Researcher: The binder covers a surface made mostly of loops on a MIP18 family-like domain-containing protein from unclassified Candidatus Omnitrophota.

The target is MPTREEVIEAVKQVYDPEIPVNVYDLGLIYEINVQGQKVVLKMTLTSQGCPSARELPDMVRTRIAVLPNVQDVDVQLVWDPAWNPSMISPQGKQILKLEDEY

The starting design, an 89-residue minibinder, is QHHYSPEITEAIIPVRVFGNKLVEKLEEAGLEGEIPERIEKLNKIEERIKKSSKNARKFLKAYRRLKKEGETLENLKKMFDYAVKEILQ

Backbone model:
């Protein structure tokens, strides 16, 4: 069975195409449910209108699917609650400090 | 991963936060019909910002002013009009 921690580490390998922070530390992952050999994950994007970011759910699905003992991955794209910067982890905020000041 | 200048990198999150807030306020006001065109222009604005530190600085300055004055629908529309004029025009 995959652990929740193994799924999180896999997700941390996936980066936003424009923001230099992985999708987990960026606060894009809303839920992770491990159901035997199936992983169900709810995630969002930083904005609804960004075409390049629409590939992120498939990138996340693919990265989880290569974990040992994973048979099925369901990545659900959700828009509620809308993403906001307060969802960025402390590690993500540290990486982005230059973006907060100009 | 992209290797943008620090100024450009700093502007990407604000552009997306601004867009999300504008959409939210338009929905609350029953103005959903305006959303598709505004999103299209915001995507073009983001593309111009990714290519120019000058455009990034213009947007960041206006964004900081918006945060100080409050994110009312009126102020969001004023900033949107400013960004269209200064970055797309």
């Amino acid at each position: 069975m995959p652990t929740r921690e193994e799924v999180i580490e896999a997700v941390k390998q996936v980066y936003d195409p424009e923001i230099p922070v992985n999708v987990y530390d960026l606060g894009l992952i809303y839920e992770i449910n491990v159901q035997g050999q199936k992983v169900v994950l709810k995630m969002t994007l930083t904005s609804q209108g960004c075409p390049s970011a629409r590939e992120l759910p498939d990138m996340v699905r693919t990265r989880i699917a290569v974990l040992p003992n994973v048979q099925d991955v369901d990545v659900q794209l959700v828009w509620d609650p809308a993403w906001n910067p307060s969802m960025i982890s402390p590690q993500g905020k540290q990486i982005l400090k230059l973006e907060d000041e100009y | 991963q992209h290797h943008y200048s620090p100024e450009i990198t700093e502007a990407i999150i604000p552009v997306r936060v601004f867009g999300n807030k504008l959409v939210e306020k338009l929905e609350e006001a029953g103005l959903e019909g305006e959303i598709p065109e505004r999103i299209e222009k915001l995507n073009k604005i983001e593309e111009r910002i990714k290519k120019s530190s000058k455009n990034a600085r213009k947007f960041l300055k206006a964004y900081r002013r918006l945060k100080k004055e409050g994110e009312t629908l009126e102020n969001l529309k004023k900033m949107f009009d400013y960004a269209v004029k200064e970055i797309l025009q």

How do they meet?

Modeller: Mainly through the binder's first helix, which lies against the target's acidic D16 and E18, polar T46 and S47, and nonpolar I19, P20, W83 and P85. All structures and binding changes here are computed by modelling each variant, not measured.

Researcher: How does the first round's mutation, E10→R in that helix, affect recognition?

Modeller: E10 only grazes target E101. Predicted recognition is essentially the same, so E10 stays. Arginine makes a backbone hydrogen bond with target Y102, apparently adding little.

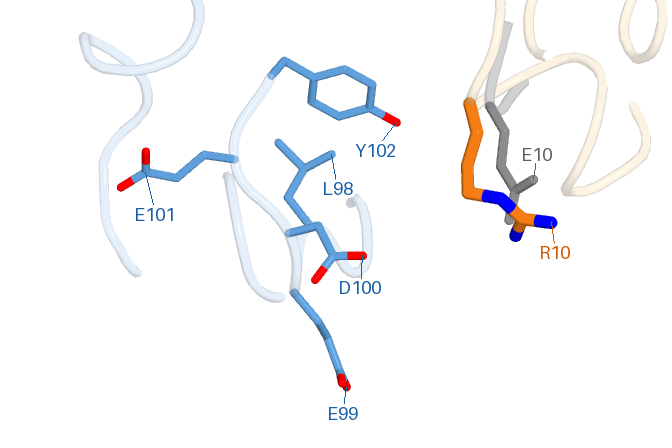
E10→R near target E101 and Y102, with the old side chain gray, the new one orange and target residues blue. Dashes in these pictures mark polar contacts in a single prediction; the text counts only contacts that most of the models share.

Researcher: Is binding gained or reduced with R16→V, also in the first helix?

Modeller: R16 forms a salt bridge with target D16, hydrogen-bonds to T46 and touches E18 and S47. Predicted binding is gained, and this becomes the working design. Valine rests on target I19, and the binder shifts toward target P20 and L96. These nonpolar contacts seem to outweigh the lost polar ones.

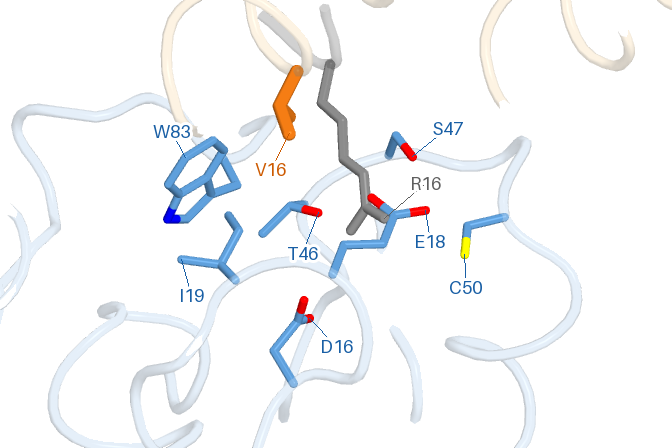
R16→V among target D16, E18, I19 and T46.

Researcher: Would Q1→M, I13→F and E46→Y make the binder better?

Modeller: Q1, at the binder's tip, brushes target Y15. I13 nestles among target I19, P85, I88, L96 and L98, while second-helix E46 lies against target E18. Probably not; the prediction is far worse, with no reliable placement, so all are dropped. Phenylalanine may crowd that nonpolar patch, but no mutation is isolated.

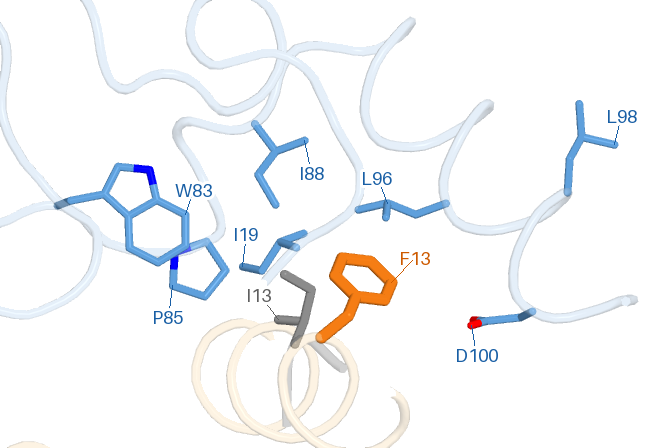
I13→F among target I19, W83, P85 and L96.

Researcher: Tell me whether I39→M, in the second helix, leaves binding better or worse.

Modeller: I39 rests on target G49. Neither; predicted binding is about equal, and I39 stays. Methionine finds no lasting partner, suggesting that contact is dispensable.

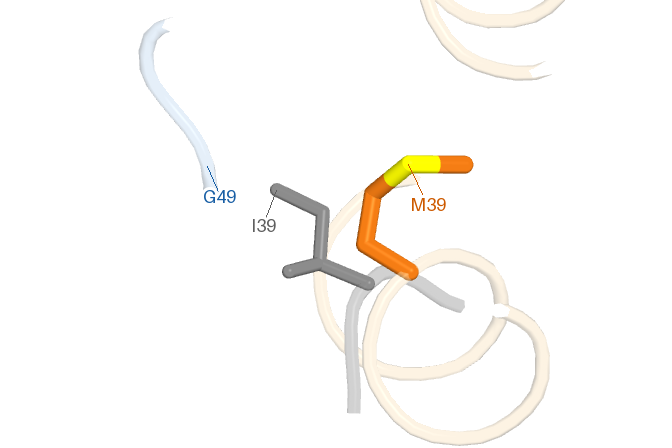
I39→M beside target G49.

Researcher: What does K21→L, in the first helix, do to recognition?

Modeller: K21 has no stable contact with the target. Predicted recognition is essentially unchanged, and K21 remains. Leucine makes none either, which probably explains it.

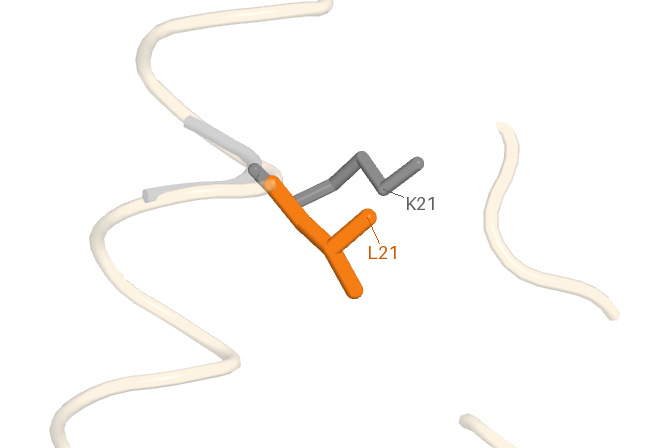
K21→L, with no target residue near enough to draw.

Researcher: Is binding gained or reduced with V16→R and Y63→F?

Modeller: V16 touches target I19, while third-helix Y63 has no regular partner. Predicted binding is reduced, so neither is kept. Arginine regains its hydrogen bond to target T46, but the contacts with P20 and L96 go, and F63 stays unengaged. This looks like the second round reversed, though Y63→F could contribute.

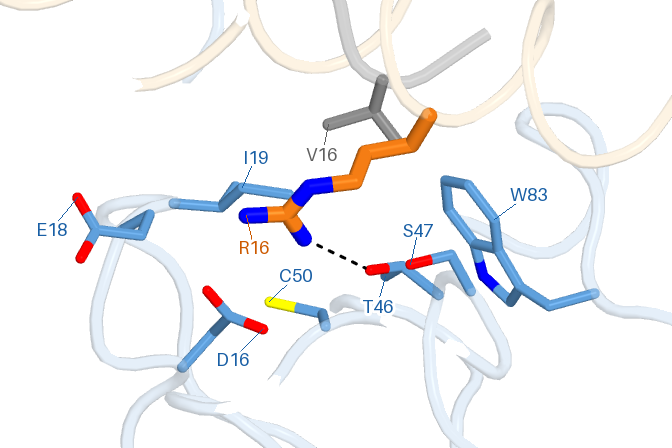
V16→R among target D16, E18, I19 and T46.

Researcher: Would V16→A with I39→M improve the binder?

Modeller: The old residues touch target I19 and G49, respectively. Probably not; the pair is predicted to be far worse, without a dependable pose, and is discarded. I39→M alone is neutral, so alanine may be too small to support the interface, at least in this combination.

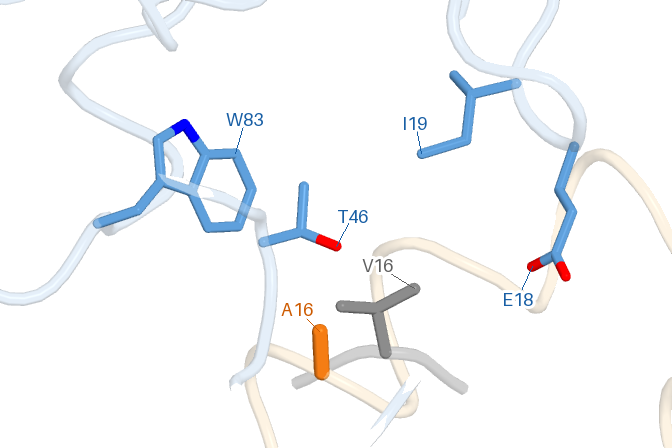
V16→A near target I19, T46 and W83.

Researcher: Does K50→R, in the second helix, leave binding better or worse?

Modeller: K50 lies against target E18 and hydrogen-bonds to its backbone. Neither; modelled binding is about equal, and lysine stays. Arginine hardly reaches E18, so preserving the charge may be enough here.

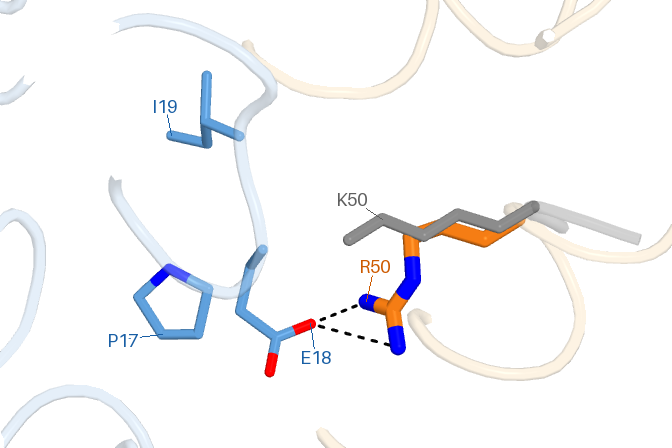
K50→R beside target P17, E18 and I19.

Researcher: Help me understand how N43→D, in the same helix, affects recognition.

Modeller: N43 skims target E18, G49 and P51. Computed recognition is much the same, so N43 remains. Aspartate puts a like charge near E18, seemingly tolerated at this edge of the interface.

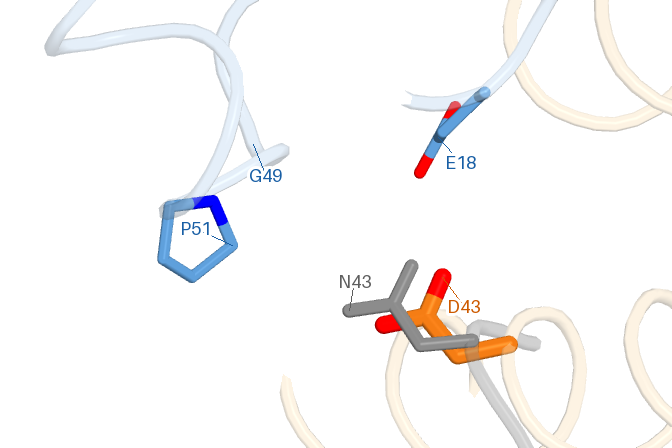
N43→D near target E18, G49 and P51.

Researcher: Is binding gained or reduced with V16→R, V17→D and G33→D?

Modeller: V16 touches target I19 and V17 touches target P85, while second-helix G33 has no settled contact. Predicted binding is gained by a large margin, and all three enter the working design. R16 now forms a salt bridge with target E18 and hydrogen-bonds to T46. D17 still meets P85, D33 stays unengaged, and binder N20 reaches target A82. Arginine's value seems to depend on the accompanying mutations, though this round cannot apportion credit.

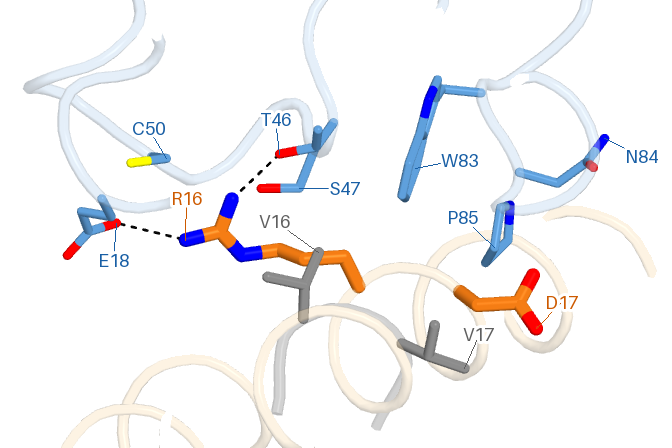
V16→R and V17→D near target E18, T46, W83 and P85.

Researcher: Would R16→E make the binder better?

Modeller: R16 holds target E18 and T46. Probably not; the prediction is far worse, and arginine stays. Glutamate hydrogen-bonds to target T46 and S47 but cannot pair with E18, so hydrogen bonds apparently cannot make up for reversing the charge.

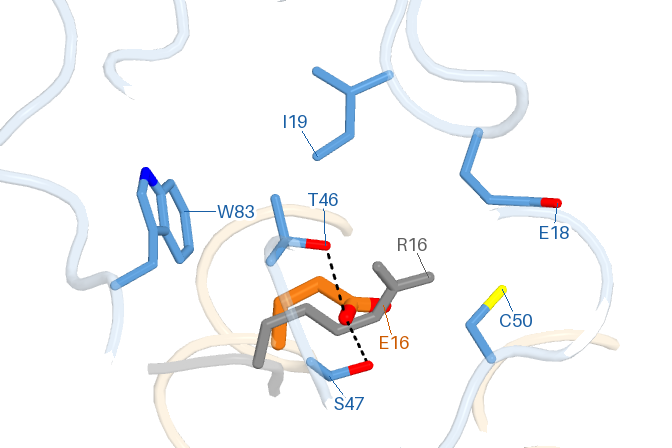
R16→E among target E18, T46 and S47.

Researcher: Tell me whether Y4→L, R16→F and K50→E leave binding better or worse.

Modeller: Y4, in the binder's opening loop, hydrogen-bonds to target E18, and R16 and K50 form salt bridges with it. Predicted binding is far worse, no convincing pose emerges, and none is kept. Stripping E18 of these partners is a plausible cause, but their shares are unknown.

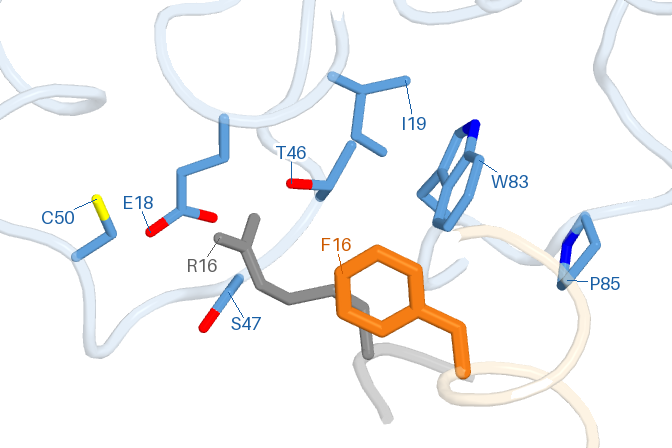
R16→F near target E18, I19, T46 and W83.

Researcher: How do R16→T and D17→V affect recognition?

Modeller: R16 engages target E18 and T46, and D17 lies on target P85. Predicted recognition suffers greatly, so both are dropped. Threonine touches T46 without the salt bridge or hydrogen bond, and valine still meets P85. The binder shifts toward target I88, L96 and L98, which apparently fails to compensate.

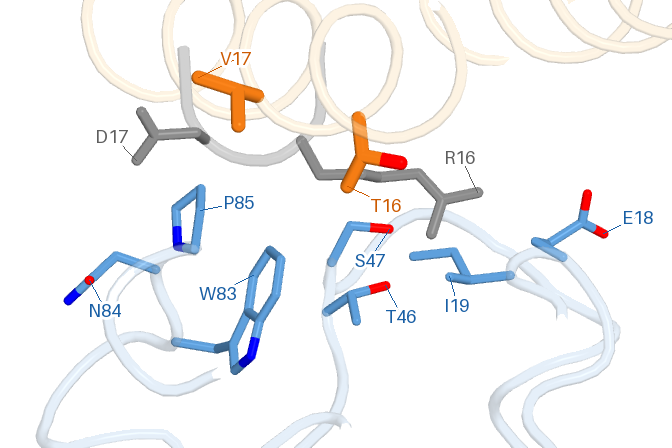
R16→T and D17→V near target E18, T46 and P85.

Researcher: Is binding gained or reduced with D17→V alone?

Modeller: D17 sits against target P85. Predicted binding is sharply reduced, and aspartate stays. Valine also touches P85, but R16's salt bridge to target E18 disappears, as does N20's contact with target A82. Aspartate may help position its neighbours, although its own contacts don't show how.

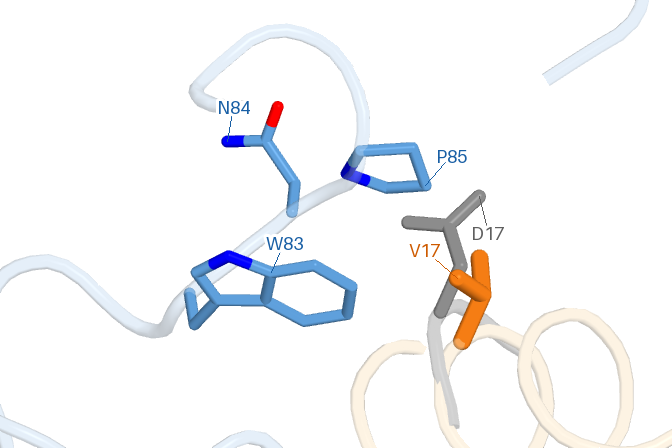
D17→V beside target W83, N84 and P85.

Researcher: Would P14→L and G19→Q, both in the first helix, improve the binder?

Modeller: P14 just brushes target Y102, and G19 has no consistent partner. Probably, yes; the prediction improves, and both join the working design. L14 settles against Y102, Q19 grazes target S47, and binder E10 now touches target L98 and hydrogen-bonds to Y102. Replacing proline and glycine may also steady the helix. Neither mutation can be credited alone.

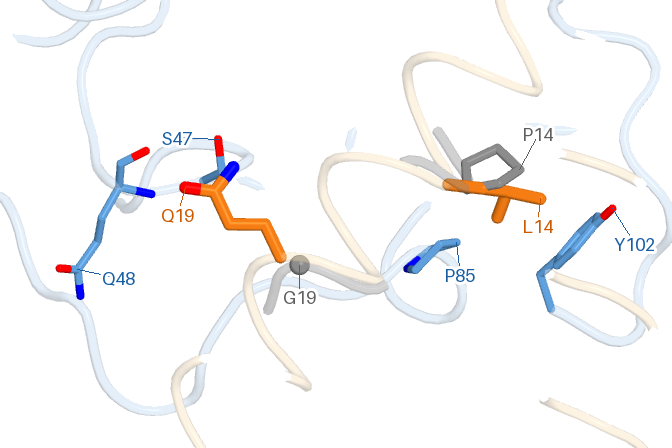
P14→L and G19→Q near target S47 and Y102.

Researcher: Does Y63→W, in the third helix, leave binding better or worse?

Modeller: Y63 now rests against target Y102. Neither; predicted binding is about equal, so tyrosine stays. Tryptophan keeps that contact, and its larger ring seems to add nothing.

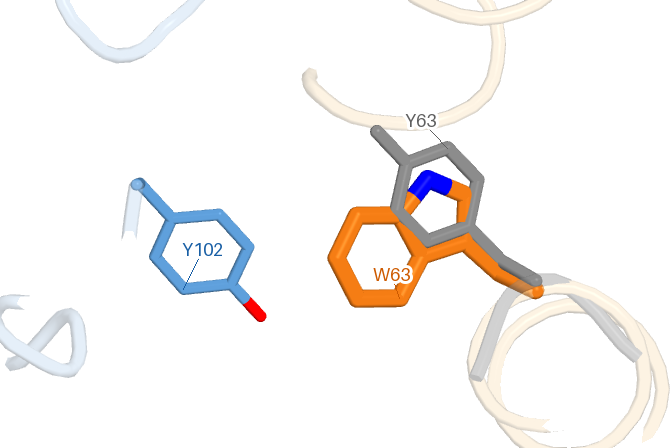
Y63→W beside target Y102.

Researcher: Which design is best overall?

Modeller: The working design, which differs from the start by P14→L, V17→D, G19→Q and G33→D. It is predicted to bind far better, with a confidently modelled interface.

Its sequence is QHHYSPEITEAIILVRDFQNKLVEKLEEAGLEDEIPERIEKLNKIEERIKKSSKNARKFLKAYRRLKKEGETLENLKKMFDYAVKEILQ

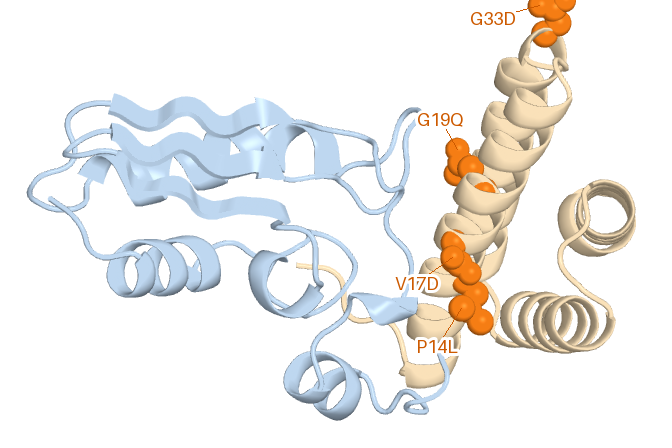
The final complex, with the target pale blue, the binder pale orange and side chains that differ from the start as orange spheres.

Researcher: What does this target want from a binder?

Modeller: The predictions favor arginine at binder position 16, reaching target E18 and T46, together with aspartate at 17 beside target P85. With valine at 17, valine beats arginine at 16, so these positions are best chosen together.

Around that pair, the best model has nonpolar I13 on target I19, W83 and P85, and polar N20 hydrogen-bonding to the backbone of target T46 and W83. The binder's aromatic Y4 and positive K50 attend target E18, while its E10, nonpolar L14 and aromatic Y63 meet target Y102.

The predictions argue against glutamate at 16 and against valine at 17 beside R16. Less certainly, since these mutations come in groups, they disfavor alanine or threonine at 16, a bulky ring at 13, and removing E18's partners together.